# Antibody Fv replacements against a bacterial transcriptional regulator

Target, a bacterial transcriptional regulator (possibly one domain of it): MSIRCEVTIRLDKCALFFKALSDETRRKIIELLKKQEMCVSEIVDNFSMAQPSITHHLSILKNAGLVDCKKVGKQVYYFVDCCCLEDCCKEIMKRFEVNL

Starting Fv: VH: DVQLQESGPSLVKPSQTLSLTCSVTGDSVTSKLWSWIRKFPGNRLEYMGYVNAFGDLGYNPSLKSRISITRDTSKNQYYLDLNSVTTEDTATYYCANRPMSYWGQGTLVTVSA VL: DIVLTQSPATLSVTPGNSVSLSCRASQSIMKELHWYQQKSHESPRLLIKYASELESGIPSRFSGSGSGTDFTLSINSVETEDFGMYFCQQSYKPPWTFGGGTKLEIK

Co-folded model of the target and the binder:
Amino acid sequence: MSIRCEVTIRLDKCALFFKALSDETRRKIIELLKKQEMCVSEIVDNFSMAQPSITHHLSILKNAGLVDCKKVGKQVYYFVDCCCLEDCCKEIMKRFEVNL
Amino acid sequence: DVQLQESGPSLVKPSQTLSLTCSVTGDSVTSKLWSWIRKFPGNRLEYMGYVNAFGDLGYNPSLKSRISITRDTSKNQYYLDLNSVTTEDTATYYCANRPMSYWGQGTLVTVSA
Amino acid sequence: DIVLTQSPATLSVTPGNSVSLSCRASQSIMKELHWYQQKSHESPRLLIKYASELESGIPSRFSGSGSGTDFTLSINSVETEDFGMYFCQQSYKPPWTFGGGTKLEIK
């Protein structure tokens, strides 16, 4: 197994995105949020885990720039914010010469 | 508005399989975590299991080898199968979402020879 | 399994008075505790979710409090329509479990 170090700096943001998406729960959260914006309790209602576990996953997604939140009244709503994800995916496909 | 309706037999013989259907209207069976709950004579409630928006399943260990929950997205329904029933499975069966804001009306199932 | 113990088992009250119902968990469930009302021949109705969040359409005379192991449902100025069974339920750790219930009846 070899590790490619030559593009580490240029791919740091892409690596953060992919690390955040490596977890099955976080991918499922993204699937939910692609359909509609949700507050934490609404997200939790789709899983068998407690709210602190979901909040932790949301913070990871937010730190990676995959989701963001906004305050509506007393509630905080999360939504998908993947403006850079397409660019990261395109750059990876370009570097490995993958055509789709 | 979301509505849930249970359907199935009201009488089942011991050792048979209890099969119930929950019909969901006003929402998609793929949009929420959907549950089966039962209430025994004497007002004891038991959470039986769920199917969530992703098709993941969770079962109460007390029912482990006897319970099966499935869904049919084209009919917008989800199902309960409880194998090898005994008279102790006599209860009112409910379908509900999480955190159970919506409940079906309940269906009494009696297990009797 | 997480055991929820509700007390008292039966509570007799004159309409207009206030009451508190207790639910105690066998281990910390943080705020993952929900309250339901069930009247005779009806399905359960969600009153309070996540210990203290009032469900939409539920009268403000209902309120919930607590965290960890000790939880309380309060009903200010009980009305005749409030009589029936009350159940707590935890969603912290599968299998999710219900309390044994408190019957609220007219004195």
């Amino acid at each position: 197994m070899s590790i490619r170090c030559e593009v580490t700096i240029r791919l740091d943001k892409c690596a953060l995105f992919f690390k955040a998406l490596s977890d099955e729960t976080r991918r499922k959260i993204i699937e939910l949020l692609k359909k509609q914006e949700m507050c934490v309790s609404e997200i939790v209602d789709n899983f068998s885990m407690a709210q602190p576990s979901i909040t932790h996953h949301l913070s990871i997604l937010k730190n990676a720039g995959l989701v963001d939140c906004k305050k509506v009244g007393k509630q905080v709503y999360y939504f998908v914010d993947c403006c850079c994800l397409e660019d990261c995916c395109k750059e990876i496909m370009k570097r490995f010469e993958v055509n789709l | 508005d979301v509505q849930l309706q249970e359907s199935g037999p009201s009488l089942v013989k011991p050792s048979q399989t209890l099969s119930l259907t929950c019909s969901v209207t006003g929402d998609s069976v793929t949009s929420k975590l959907w549950s089966w709950i039962r209430k025994f004579p004497g007002n004891r409630l038991e959470y039986m299991g769920y199917v969530n928006a992703f098709g993941d399943l969770g079962y109460n260990p007390s029912l482990k080898s006897r319970i099966s929950i499935t869904r049919d997205t084209s009919k917008n329904q989800y199902y309960l199968d409880l194998n090898s029933v005994t008279t102790e499975d006599t209860a009112t069966y409910y379908c509900a979402n999480r955190p159970m804001s919506y409940w079906g009306q309940g269906t009494l199932v009696t297990v009797s020879a | 399994d997480i055991v929820l113990t509700q007390s008292p088992a039966t509570l007799s009250v004159t309409p207009g008075n206030s009451v508190s119902l207790s639910c105690r968990a066998s281990q910390s469930i943080m705020k993952e505790l929900h309250w339901y009302q069930q009247k005779s021949h009806e399905s359960p109705r969600l009153l309070i979710k996540y210990a203290s969040e009032l469900e939409s359409g539920i009268p403000s005379r209902f309120s919930g409090s607590g965290s960890g192991t000790d939880f309380t449902l309060s009903i200010n100025s009980v009305e005749t329509e409030d009589f029936g069974m009350y159940f707590c339920q935890q969603s912290y750790k599968p299998p999710w479990t219900f309390g044994g219930g408190t019957k609220l009846e007219i004195k």

The site centers on the target loop Phe47–Ala50, flanked by the helical residues Val44–Asn46, Gln51 and Pro52, with Lys28 and Leu32 nearby. The heavy chain covers Lys28, Leu32 and much of Val44–Ser48, while the light chain mainly meets Ser48–Pro52. Numbering is sequential along each chain.

All structures and changes in binding are computed, and none is confirmed by experiment. Each variant is built on and compared with the reference, the best design so far.

## Light-chain Y92A, P94A and W96F

In CDR-L3, Tyr92 rests on target Ala50 and Trp96 on Ser48, which Pro94 only grazes. The calculation disfavors the variant. It yields no reliable pose; smaller side chains may leave the target loop less well covered.

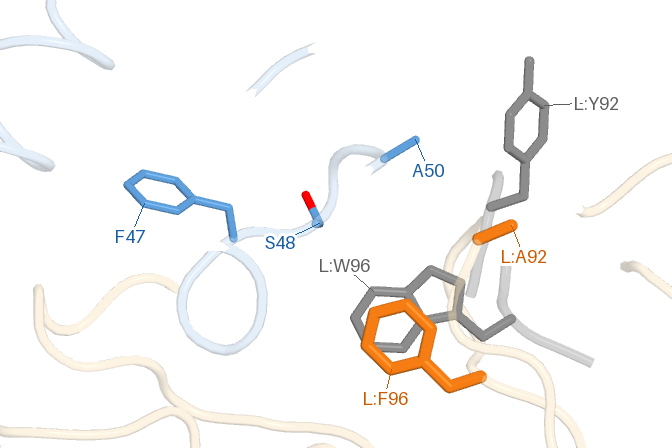
Light-chain W96F and Y92A near target Phe47, Ser48 and Ala50, with old side chains gray, new ones orange and target residues blue. Throughout, dashed lines are the polar contacts of just the one model drawn; the description keeps to bonds found in a majority of the models.

## Heavy-chain L33Y and R98H, light-chain E32D

Heavy-chain Leu33 lies against target Phe47, and heavy-chain Arg98 hydrogen-bonds to the Val44 and Phe47 backbone. Light-chain Glu32 contacts target Ala50 and bonds to the Gln51 backbone. This combination is inferior by the score. Its placement is uncertain, but histidine and aspartate may be too short for those bonds.

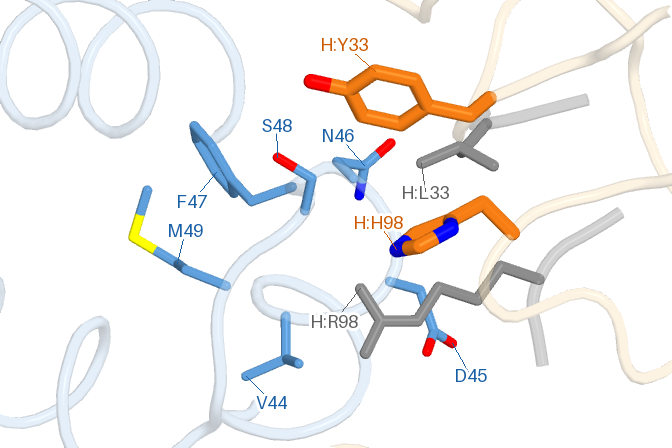
Heavy-chain L33Y and R98H beside target Val44–Met49.

## Heavy-chain K32G and N52D

Lys32 in CDR-H1 and Asn52 in CDR-H2 both skim target Asn46. The modelled interface improves, and this variant becomes the reference.

Gly32 hydrogen-bonds through its backbone to target Asn46, while Asp52 stays peripheral. Heavy-chain Leu33 gains contact with target Ser48, and Arg98 bonds to the Met49 backbone, although light-chain contacts with Asp45 and Ala50 are lost. Removing the lysine may let the heavy chain settle closer, but the two replacements are not tested separately.

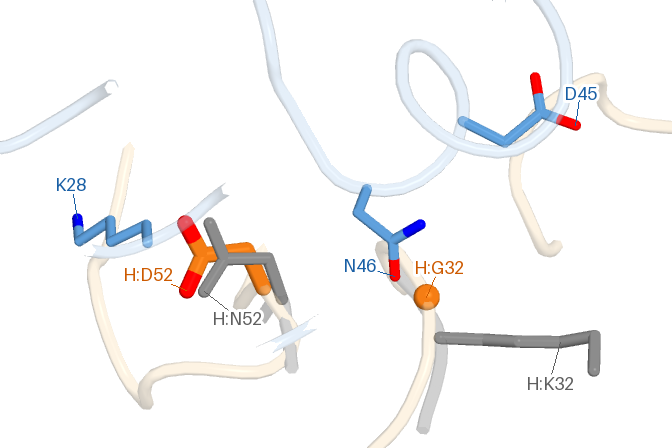
Heavy-chain K32G and N52D with target Lys28, Asp45 and Asn46.

## Heavy-chain F54Y

Phe54 in CDR-H2 nestles among target Lys28, Glu31, Leu32 and Phe47. Tyrosine is disfavored by the calculation. No dependable pose emerges, but a hydroxyl plausibly suits the nonpolar Leu32–Phe47 surface poorly.

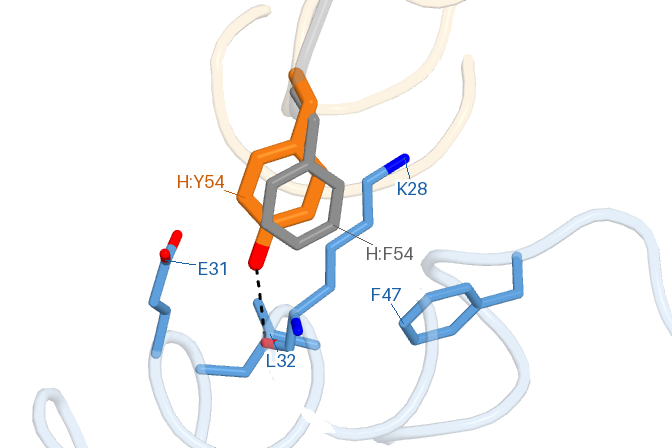
Heavy-chain F54Y among target Lys28, Glu31, Leu32 and Phe47.

## Heavy-chain L57I, light-chain K93E and P94T

Heavy-chain Leu57 and light-chain Lys93 make no consistent target contact, and light-chain Pro94 brushes target Ser48. Superior by the score, this variant is the new reference. The new side chains remain just as peripheral, and some heavy-chain packing against target Asn46 and Glu31 disappears, so the contacts do not explain the gain.

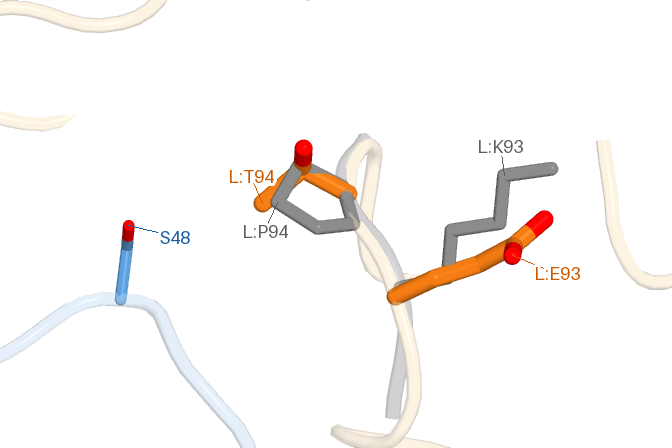
Light-chain P94T and K93E with target Ser48.

## Heavy-chain R98G, light-chain E32P and Y50F

Heavy-chain Arg98 in CDR-H3 now bonds to the target backbone at Val44, Phe47 and Met49. Light-chain Glu32 bonds to the Gln51 backbone, and light-chain Tyr50 skims target Val44 and Gln51. The modelled interface deteriorates sharply. No trustworthy pose results. Glycine and proline cannot supply those side-chain hydrogen bonds, a likely cause, though their individual effects are unresolved.

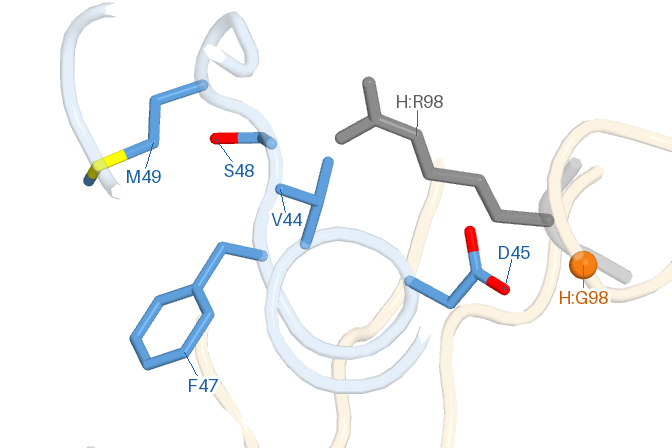
Heavy-chain R98G laid onto the reference pose, with target Val44, Asp45 and Phe47–Met49.

## Heavy-chain D56N

Asp56 in CDR-H2 forms a salt bridge with target Lys28 but also lies near the negative Glu24. The score is essentially unchanged, and the reference stays. Asn56 hardly reaches Lys28; losing an attraction and a repulsion together may balance out.

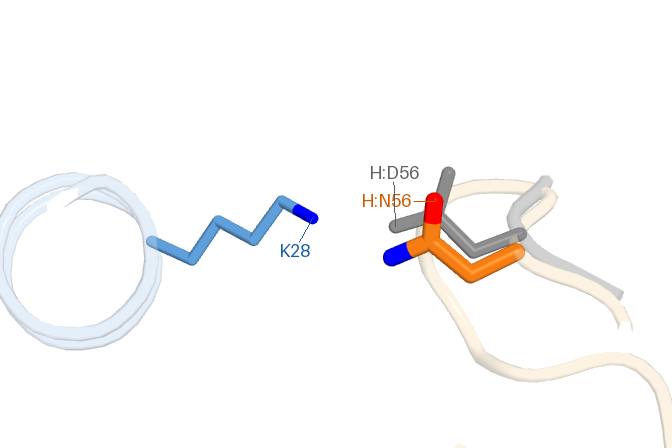
Heavy-chain D56N beside target Lys28.

## Heavy-chain Y50K, light-chain M30Y

Heavy-chain Tyr50 covers target Ser48 and hydrogen-bonds to it, while light-chain Met30 leans on target Pro52. The calculation strongly disfavors the pair. Tyr30 keeps the Pro52 contact, but Lys50 scarcely meets Ser48. Lost ring packing is the likelier cause, and new light-chain contacts elsewhere do not compensate.

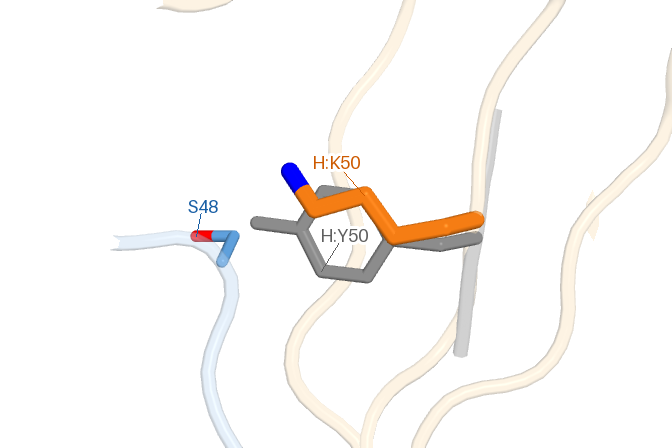
Heavy-chain Y50K beside target Ser48.

## Heavy-chain Y50H, F54Y and R98K

Tyr50 engages target Ser48, Phe54 covers target Lys28, Leu32 and Phe47, and Arg98 holds the target backbone. By the score, the variant is far inferior.

His50 nearly loses Ser48. Tyr54 bonds to the Lys28 backbone but leaves Leu32 and Phe47, and Lys98 keeps the Val44 and Phe47 bonds but misses Met49. Any of these losses may contribute, despite a new salt bridge from heavy-chain Asp52 to target Lys28.

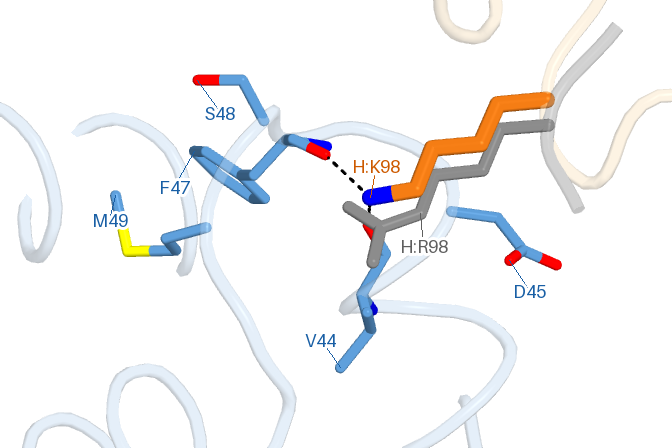
Heavy-chain R98K with target Val44, Asp45 and Phe47–Met49.

## Heavy-chain A53E and D56A, light-chain S91G

Heavy-chain Ala53 grazes target Asn46, heavy-chain Asp56 pairs with Lys28, and light-chain Ser91 brushes Ala50. The modelled interface deteriorates greatly, leaving no reliable pose. Since D56N gives up the salt bridge without evident cost, crowding by the larger, charged Glu53 or a looser CDR-L3 may matter more.

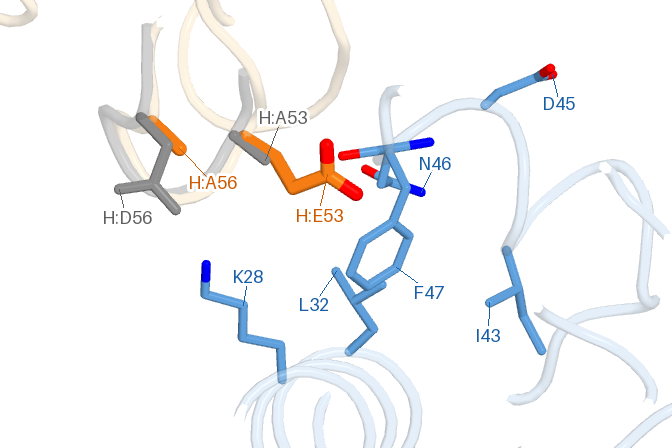
Heavy-chain D56A and A53E laid onto the reference pose, near target Lys28, Leu32, Asn46 and Phe47.

## Heavy-chain Y50H, light-chain Y92F

Heavy-chain Tyr50 packs and bonds at target Ser48, while light-chain Tyr92 now only skims Ala50. The calculation has no clear preference, so the reference stands. Here His50 keeps the packing without the hydrogen bond, and Phe92 stays marginal. This suggests that the ring contact matters more than the bond.

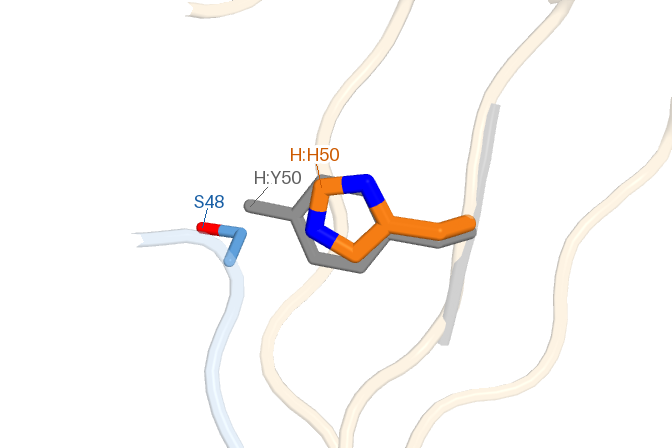
Heavy-chain Y50H beside target Ser48.

## Heavy-chain S31N

Ser31 in CDR-H1 lightly touches target Asn46. The variant scores about level with the reference and is not kept. Asn31 makes the same glancing contact, as might be expected for a polar exchange at the rim.

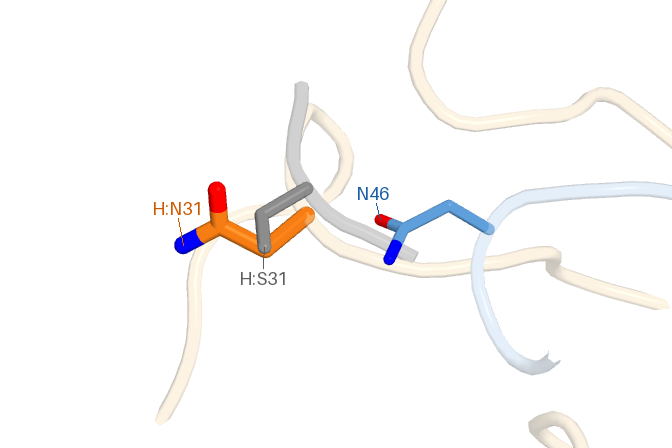
Heavy-chain S31N beside target Asn46.

## Heavy-chain F54L

Phe54 spans target Lys28, Leu32 and Phe47. Leucine is strongly disfavored by the calculation. It touches target Glu24, Lys28 and Phe47 but misses Leu32. Other contacts rearrange too: heavy-chain Leu33 loses its backbone bond to target Asp45, and Asp56 its salt bridge. Hydrophobicity alone seems insufficient, and the ring's shape may help seat the heavy chain.

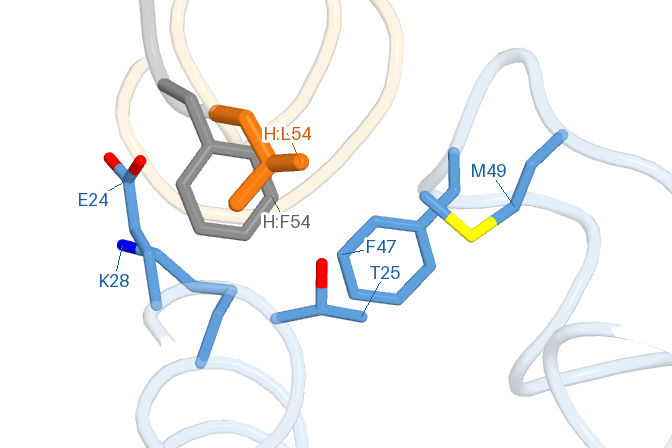
Heavy-chain F54L, with the reference binder laid onto the new pose, near target Glu24, Lys28 and Phe47.

## Heavy-chain G32Q

The Gly32 backbone hydrogen-bonds to target Asn46. With glutamine, the modelled interface deteriorates. Gln32 lies against target Asp45 and loses that bond, although heavy-chain Ala53 gains a backbone bond to Asn46. Together with the original lysine, this suggests that long side chains fit poorly here.

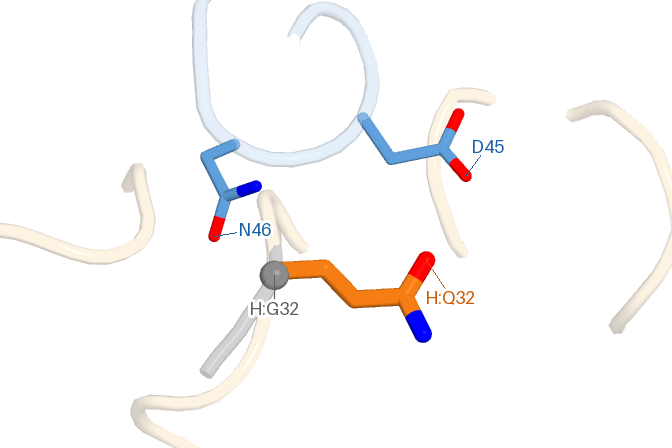
Heavy-chain G32Q with target Asp45 and Asn46.

## Heavy-chain W34R

Trp34 in CDR-H1 has no stable contact with the target. The calculation favors arginine, and the variant becomes the reference.

Arg34 also makes no lasting contact. However, heavy-chain Ala53 gains a backbone bond to target Asn46, and Phe54 now touches Asn46 too. Meanwhile, heavy-chain Gly32 loses its bond and Leu33 leaves target Phe47. The benefit is probably indirect, through repositioned loops.

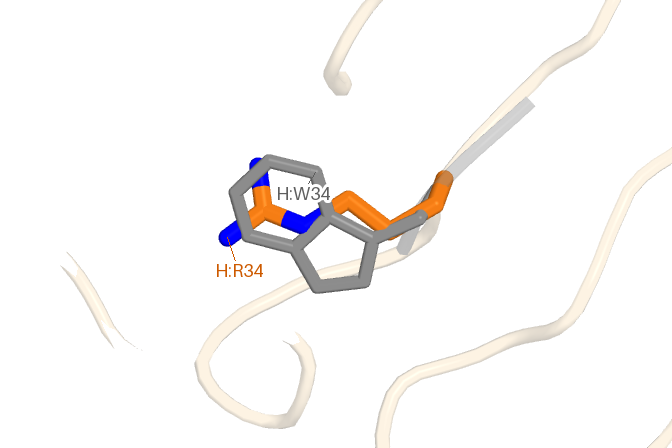
Heavy-chain W34R, with no target residue close enough to draw.

## Heavy-chain D52E

Asp52 sits at the edge of target Asn46 and Phe47. The score is about the same, and the reference is retained. The longer Glu52 reaches target Phe47 and Ser48, hydrogen-bonding to the serine's backbone and side chain. The cost of burying a carboxylate may offset these contacts.

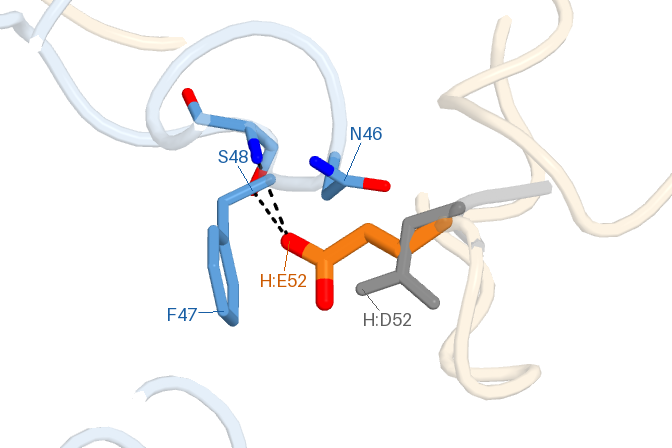
Heavy-chain D52E with target Asn46, Phe47 and Ser48.

## Combined design: heavy-chain K32G, W34R, N52D and L57I, light-chain K93E and P94T

The best design overall: VH: DVQLQESGPSLVKPSQTLSLTCSVTGDSVTSGLRSWIRKFPGNRLEYMGYVDAFGDIGYNPSLKSRISITRDTSKNQYYLDLNSVTTEDTATYYCANRPMSYWGQGTLVTVSA VL: DIVLTQSPATLSVTPGNSVSLSCRASQSIMKELHWYQQKSHESPRLLIKYASELESGIPSRFSGSGSGTDFTLSINSVETEDFGMYFCQQSYETPWTFGGGTKLEIK

It is far superior to the starting Fv by the score, and its interface is predicted with confidence.

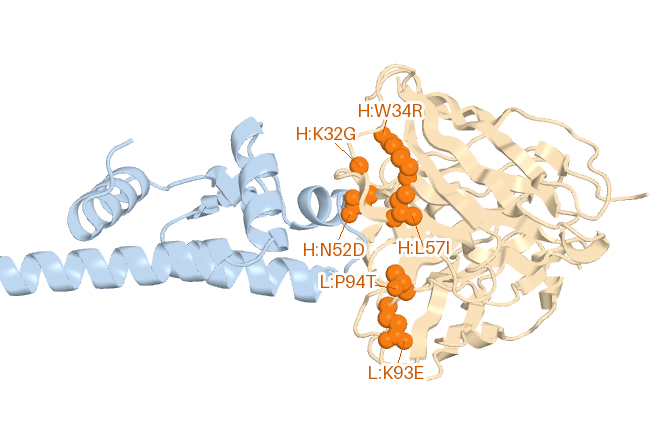
The whole final complex, with the target pale blue, the binder pale orange and side chains that differ from the start as orange spheres.

## What the predictions favor at this site

The predictions favor keeping the heavy-chain core: phenylalanine at 54 against target Leu32 and Phe47, a ring at 50 over target Ser48, and arginine at 98 for the backbone of Val44, Phe47 and Met49. Heavy-chain Leu33 and Ala53 add backbone bonds to target Asp45 and Asn46, and glycine is preferred at heavy-chain 32. Light-chain Trp96, Glu32 and Met30 complete the interface with aromatic packing at Ser48, a hydrogen bond at Gln51 and nonpolar contact at Pro52. Among these positions, only heavy-chain 54 and 32 are tested alone.

The computed gains come from peripheral replacements, and extra hydrogen bonds or salt bridges do not by themselves bring improvement. The predictions argue against tyrosine or leucine at heavy-chain 54 and long side chains at heavy-chain 32. More tentatively, they warn against shortening heavy-chain Arg98, putting a large acidic residue at heavy-chain 53, or uncovering target Ser48.